# Changing a nanobody against a cupin type-2 domain-containing protein

The target is a cupin type-2 domain-containing protein, with the sequence: MVSLQSLDDLEGEPHAELFPGEEPQTIRLSLDEGEEIAPHQHPDRQIVFHQLSGAVDVTLGEETYELSPGDVARFDGDQYVSPKARSDSEALLVLAPREE

The starting binder is a nanobody, numbered sequentially rather than by an antibody scheme: QVQLVESGGGLVQAGGSLRLSCAASGSVFGILYMGWYRQAPGKQRELVAAITNDGIAFYADSVKGRFTISRDNAKNTVYLQMNSLKPGDTAVYYCNLLDEPDLQLNSYWGQGTQVTVSS

However plausible they look, all structures and binding effects here are predictions, not measurements.

## p.Asp99Gln

Relative to the starting nanobody, our first baseline, p.Asp99Gln is predicted to favor complex formation. Neither side chain at this CDR3 position keeps a steady contact with the target, so contacts do not explain the gain. Removing a negative charge may help near a target rich in acidic residues, but that is an inference. This design becomes the baseline.

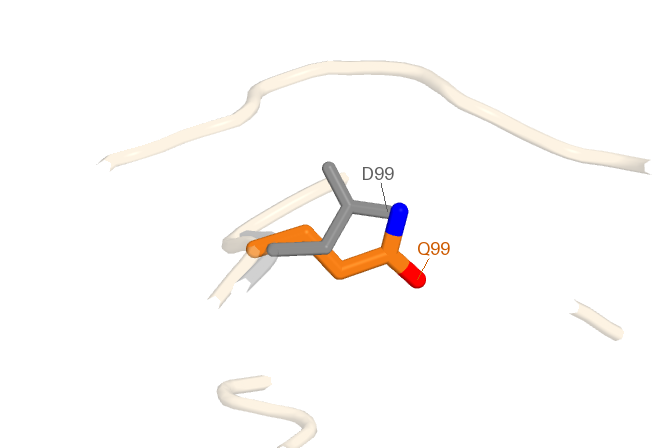
Close-up of p.Asp99Gln, with the old side chain gray and the new one orange; target residues, blue in these close-ups, are too distant to appear here. The close-ups each come from a single predicted structure, whose polar contacts are dashed; the text counts only contacts that most of the models share.

## p.Ile56Val

The p.Ile56Val form is predicted to perform on a par with the baseline. Isoleucine in CDR2 rests against target Tyr80, and valine, one carbon smaller, does the same. Both are branched and hydrophobic, and the extra carbon appears dispensable. With nothing gained, Ile56 stays.

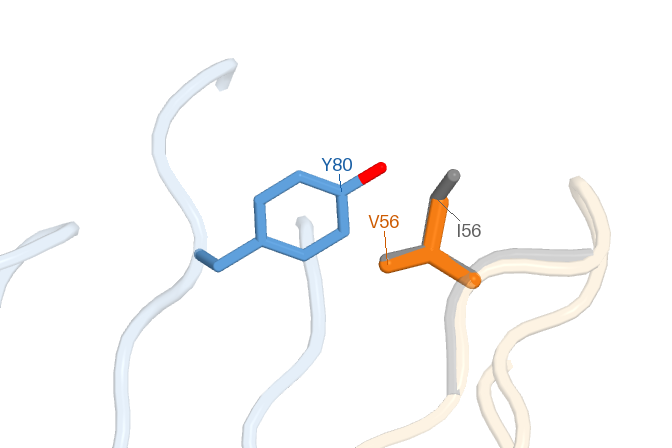
Close-up of p.Ile56Val with target Tyr80.

## p.Leu103Met

The binder bearing p.Leu103Met performs much like the baseline in the model. Leucine in CDR3 lies along the target loop of Gly21, Glu22 and Glu23. Methionine keeps those contacts, reaches target Gln25 and adds a backbone hydrogen bond to it. A flexible hydrophobic chain of similar size seems a fair substitute, but the added contacts bring no clear benefit, and Leu103 remains.

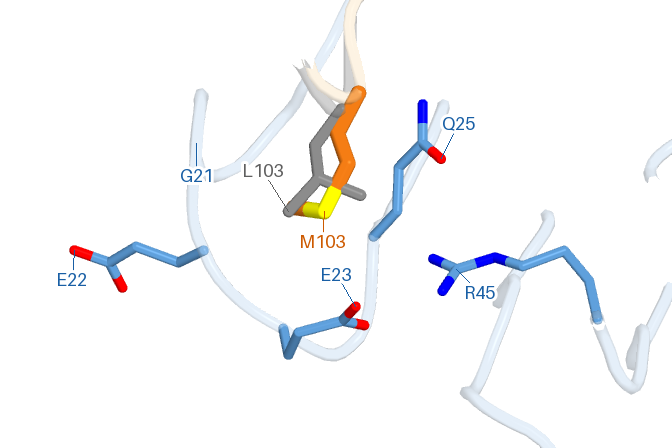
Close-up of p.Leu103Met with target Gly21, Glu22, Glu23, Gln25 and Arg45.

## p.Tyr33Ser

With p.Tyr33Ser, predicted binding worsens sharply. The CDR1 tyrosine covers target Ile37, Ala38 and His40, whereas the serine design cannot be placed reliably on the target. Serine keeps a hydroxyl but lacks the broad ring, which suggests that the aromatic surface is what matters. The baseline keeps Tyr33.

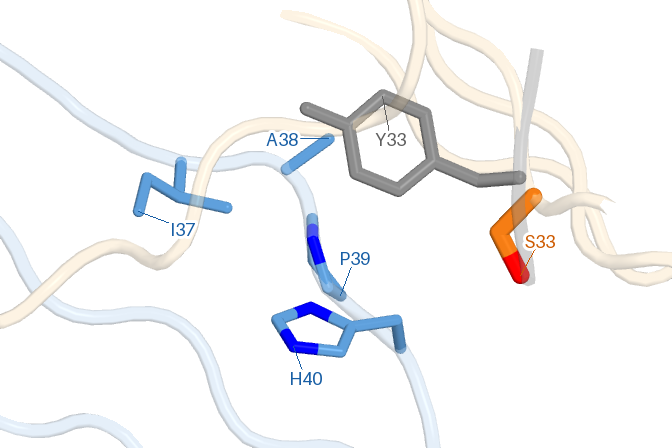
Close-up of p.Tyr33Ser, laid onto the earlier design's pose, with target Ile37, Ala38, Pro39 and His40.

## p.Phe58Ile

In the presence of p.Phe58Ile, modelled binding appears greatly diminished. Phenylalanine in CDR2 touches both Pro39 and Tyr80 of the target. Isoleucine retains only Pro39, and binder Ile56 also loses touch with Tyr80. Flat rings sit well against proline and other aromatics, so hydrophobicity alone is probably insufficient here. The change is dropped.

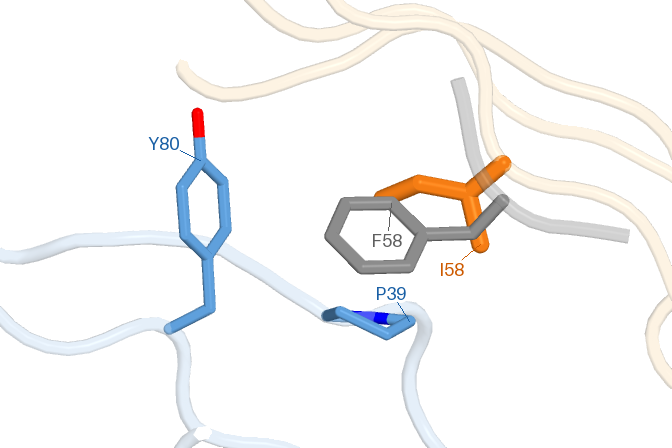
Close-up of p.Phe58Ile with target Pro39 and Tyr80.

## p.Leu32Glu

The change p.Leu32Glu is expected to make the binder far less potent at binding than the baseline. Leucine in CDR1 sits against target His40, while glutamate only grazes His40, Gln41 and Pro43. Elsewhere, binder Asp54 loses its hydrogen bond to target Tyr80, and binder Gln104 leaves target Glu17. A carboxylate, which prefers water, likely makes a poor replacement for a nonpolar surface against the histidine ring. Leu32 stays.

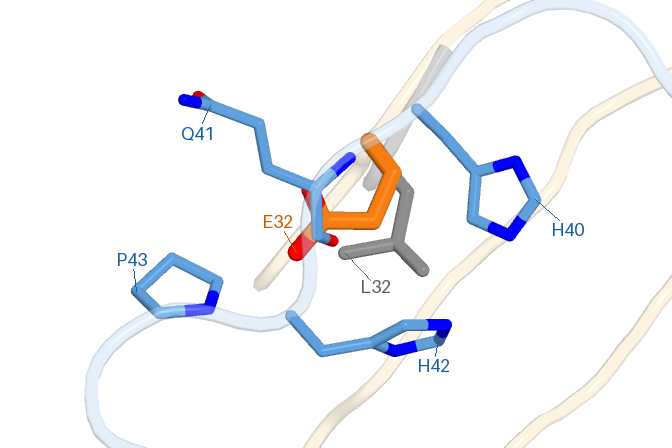
Close-up of p.Leu32Glu with target His40, Gln41, His42 and Pro43.

## p.Leu103Val

Relative to the baseline, p.Leu103Val seems to disfavor complex formation in the prediction. Valine keeps target Gly21 and Glu23, gains Gln25 and forms a backbone-to-backbone hydrogen bond with Gly21, but it gives up Glu22. Leucine and methionine both reach Glu22, so the shorter, more rigid valine may cover this loop less well. It is not carried forward.

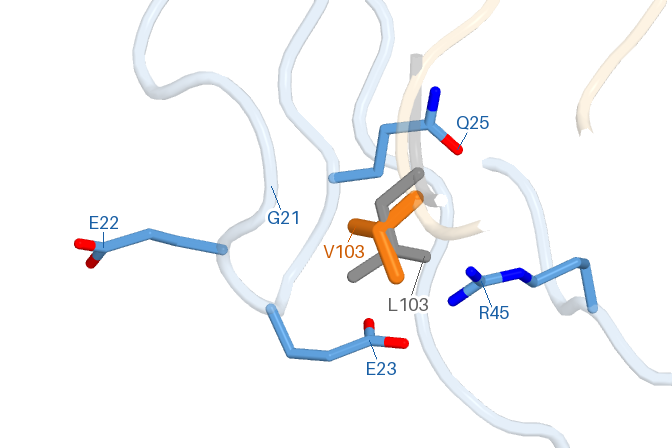
Close-up of p.Leu103Val with target Gly21, Glu22, Glu23, Gln25 and Arg45.

## p.Leu103Gly

The p.Leu103Gly form is computed to perform far worse than the baseline. Leucine's contacts with target Gly21, Glu22 and Glu23 disappear. A new backbone hydrogen bond to target Gln25 does not compensate, nor does binder Leu98 reaching target His15. Glycine may also loosen CDR3. The order at this position, leucine and methionine ahead of valine and then glycine, points to a need for side-chain reach. Leucine is retained.

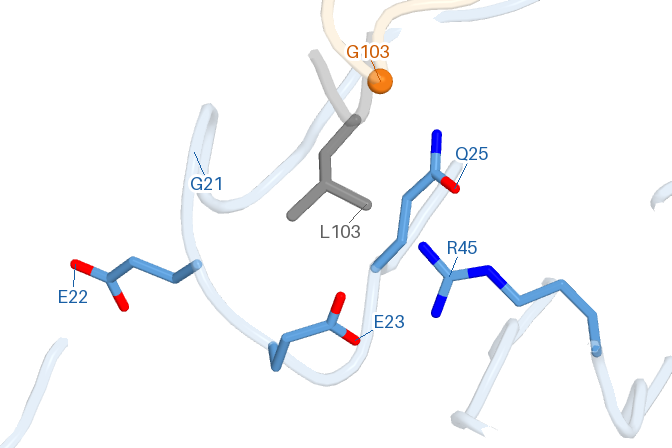
Close-up of p.Leu103Gly with target Gly21, Glu22, Glu23, Gln25 and Arg45.

## p.Leu105Ala

The binder bearing p.Leu105Ala falls far behind the baseline in predicted binding. This CDR3 leucine nestles among target His15, Ile27 and His42, while its backbone hydrogen-bonds to Glu17. Alanine holds none of these steadily, and binder Gln104 also loses Glu17, although binder Leu98 gains His15. Leucine probably acts as a hydrophobic anchor that positions the surrounding backbone, so even main-chain bonds can depend on a side chain. Leu105 stays.

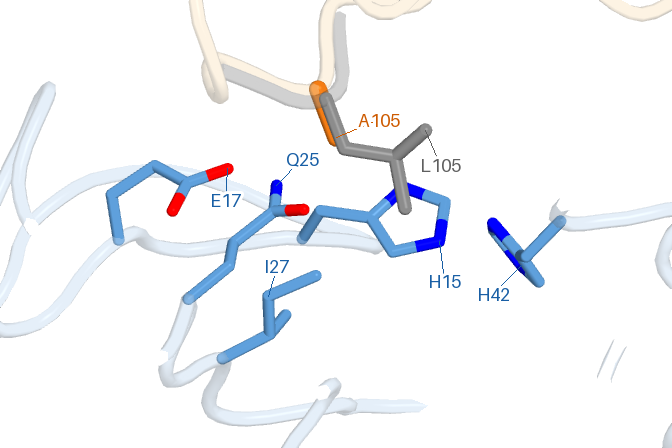
Close-up of p.Leu105Ala with target His15, Glu17, Gln25, Ile27 and His42.

## p.Gln104Leu

With p.Gln104Leu, computed binding worsens. Glutamine in CDR3 lies against target Glu17, and leucine keeps that contact while adding Pro20. The contacts alone therefore do not account for the decline. A polar amide may simply be a better neighbor for a charged glutamate. The baseline keeps Gln104.

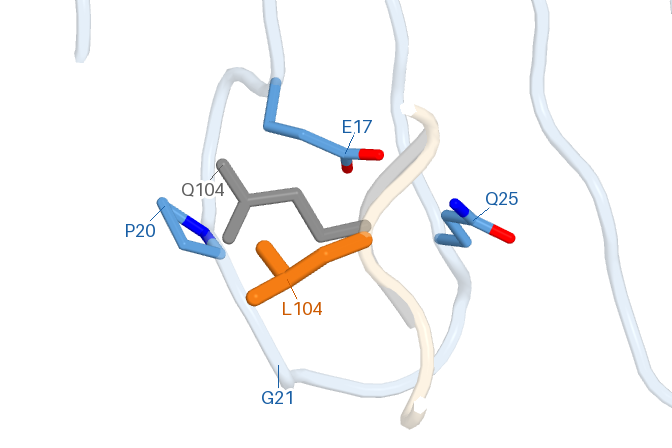
Close-up of p.Gln104Leu with target Glu17, Pro20, Gly21 and Gln25.

## p.Ala50Glu

In the presence of p.Ala50Glu, predicted binding appears severely weakened. The CDR2 alanine only brushes target Ala38, and with glutamate the model finds no dependable arrangement of the complex. A light contact need not mean spare room: glutamate could crowd the interface, bury a charge, or both. Ala50 remains.

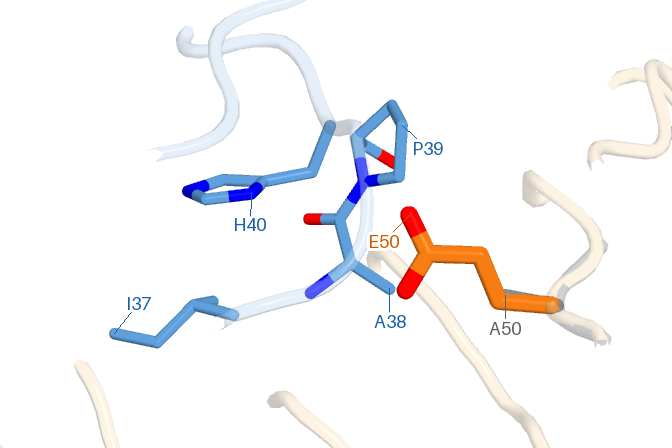
Close-up of p.Ala50Glu, laid onto the earlier design's pose, with target Ile37, Ala38, Pro39 and His40.

## p.Ser107Thr

By prediction, p.Ser107Thr makes the binder more potent at binding than the baseline. Both residues at this CDR3 position contact target Pro14. Threonine keeps the hydroxyl and adds a methyl group, which may fit the proline ring more snugly or steady the loop. Binder Leu103 also gains a backbone hydrogen bond to target Gln25, though that bond has brought no clear advantage in earlier designs. The baseline now carries Gln99 and Thr107.

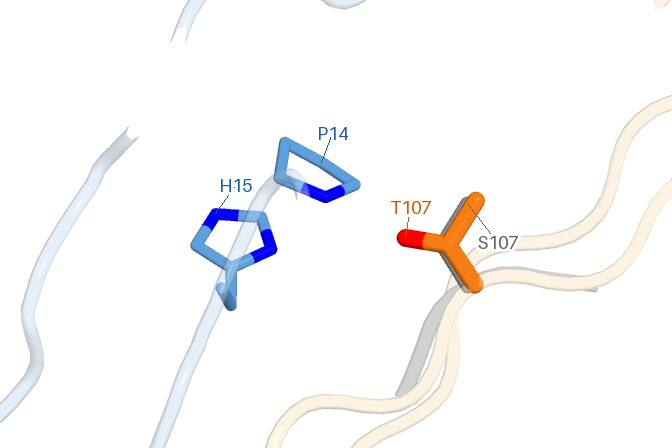
Close-up of p.Ser107Thr with target Pro14 and His15.

## p.Ala57Ile

The p.Ala57Ile form performs worse than the baseline in the model. Neither residue at this CDR2 position touches the target consistently, so the contacts offer no explanation. The bulkier side chain might disturb its binder neighbors, Ile56 and Phe58, which both meet target Tyr80. The change is set aside.

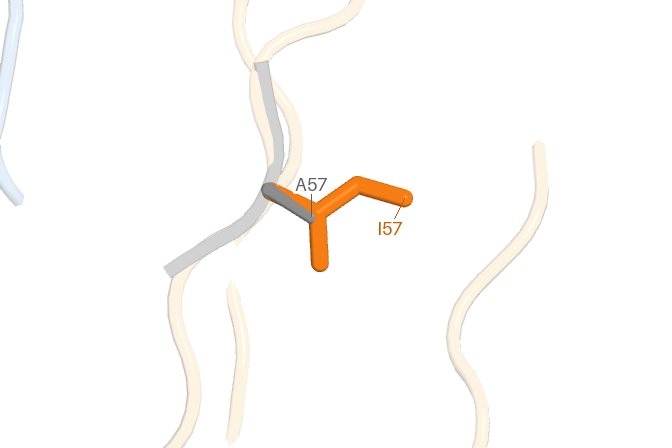
Close-up of p.Ala57Ile, with no target residue near enough to be drawn.

## p.Phe58Ile with Thr107 in place

The binder bearing p.Phe58Ile is predicted to underperform the current baseline by a wide margin. As before, isoleucine keeps target Pro39 but loses Tyr80. This time the accompanying loss is the backbone hydrogen bond from binder Leu103 to target Gln25. Because the secondary effects differ while the missing contact at position 58 recurs, that contact is the likelier cause. Phe58 stays.

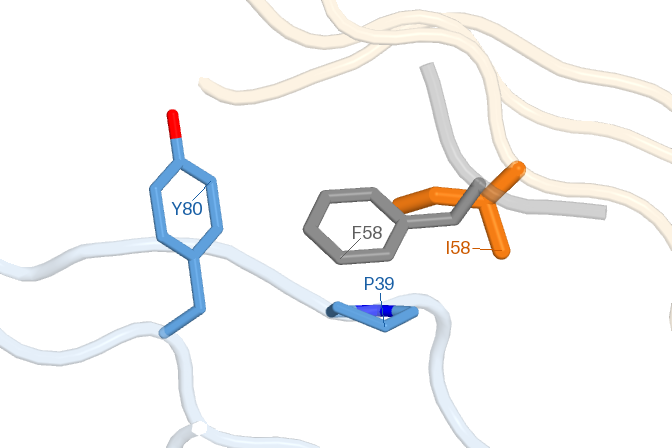
Close-up of p.Phe58Ile with target Pro39 and Tyr80.

## p.Ala50Leu

With p.Ala50Leu, modelled binding drops steeply. Alanine's faint contact with target Ala38 gives way to a complex whose geometry cannot be predicted with confidence. Leucine is uncharged yet fares as glutamate does, which makes excess size the simplest shared explanation. The baseline keeps alanine.

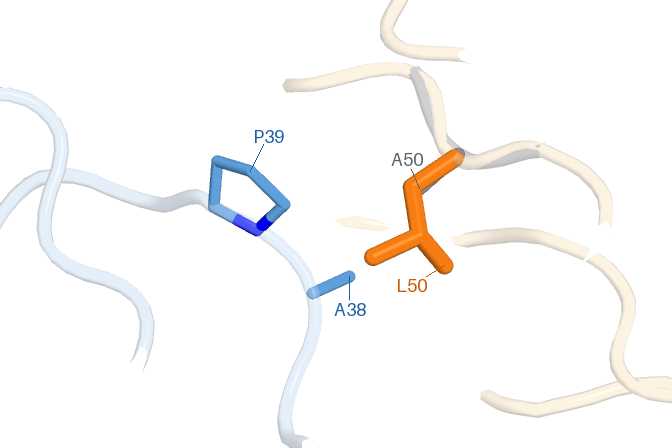
Close-up of p.Ala50Leu, laid onto the earlier design's pose, with target Ala38 and Pro39.

## p.Leu32Thr

In the presence of p.Leu32Thr, computed binding appears much reduced. Leucine's firm contact with target His40 becomes a glancing one with His40 and Gln41. Threonine is neutral, so charge cannot be the whole story at this position. Both it and glutamate are more polar than leucine, and probably neither offers enough nonpolar surface. Leu32 is kept.

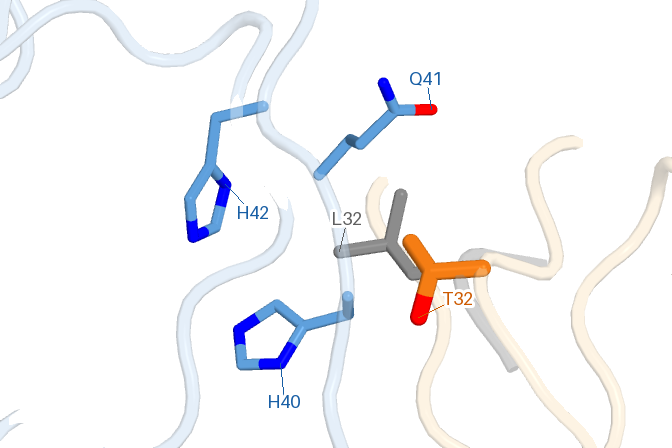
Close-up of p.Leu32Thr with target His40, Gln41 and His42.

## p.Glu100Asn

Relative to the baseline, p.Glu100Asn is predicted to favor complex formation. Glutamate in CDR3 hydrogen-bonds to target Gln25, and the shorter, neutral asparagine preserves that bond. Binder Gln44, in the framework, also gains contact with target Gly34. Keeping the bond while shedding a charge may lower the cost of leaving water, or ease repulsion from the target's acidic residues. The change is carried forward.

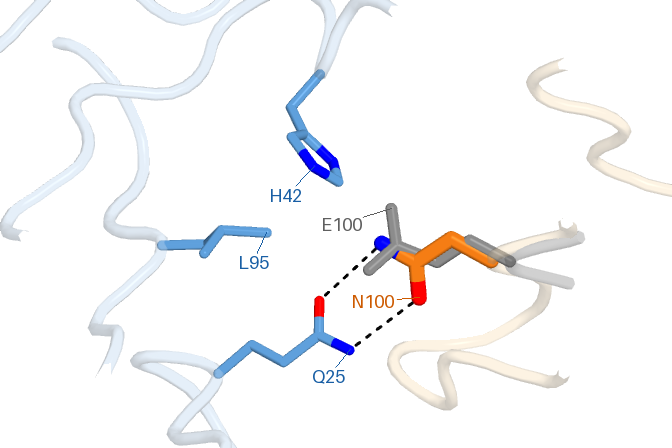
Close-up of p.Glu100Asn with target Gln25, His42 and Leu95.

## The resulting design

The best design combines p.Asp99Gln, p.Ser107Thr and p.Glu100Asn, all in CDR3. It is predicted to bind far better than the starting nanobody, and its interface is modelled with confidence.

Its sequence is: QVQLVESGGGLVQAGGSLRLSCAASGSVFGILYMGWYRQAPGKQRELVAAITNDGIAFYADSVKGRFTISRDNAKNTVYLQMNSLKPGDTAVYYCNLLQNPDLQLNTYWGQGTQVTVSS

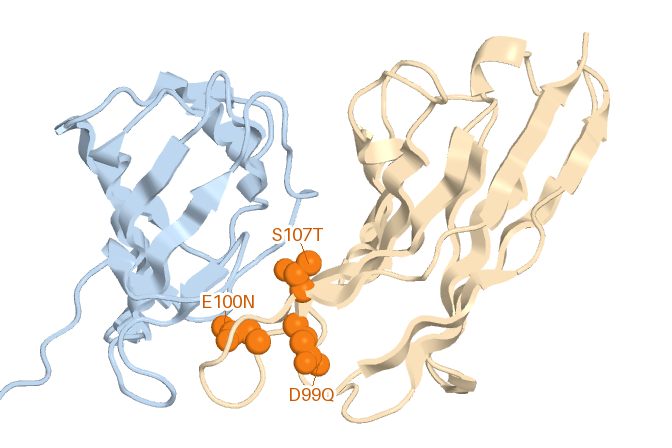
The whole final complex, with the target pale blue, the binder pale orange and the side chains that differ from the start as orange spheres.

## What this target wants from a binder

Along the target loop from Ile37 to His40, and at nearby Tyr80, the predictions favor aromatic rings at binder positions 33 and 58, leucine at 32 and a small residue at 50. Position 56 accepts isoleucine or valine. Binder Thr52 and Asp54 also meet Tyr80, while framework Tyr37, Gln44 and Leu47 engage the target between Glu33 and Ala38, although none of these was varied.

In CDR3, the predictions favor a substantial hydrophobic side chain at 105, among target His15, Ile27 and His42, and leucine or methionine at 103, along Gly21 to Glu23. Leu98, also untested, contacts target His15 and His40. Neutral polar residues suit the positions around them: glutamine at 99, asparagine at 100 for target Gln25, glutamine at 104 beside Glu17, and threonine at 107 against Pro14.

The predictions argue against losing either aromatic ring, shrinking Leu103 or Leu105, making position 32 polar or 104 hydrophobic, and adding bulk at 50 or 57. They favor keeping the hydrophobic anchors intact and removing the negative charges at 99 and 100, while preserving the hydrogen bond from position 100 to target Gln25.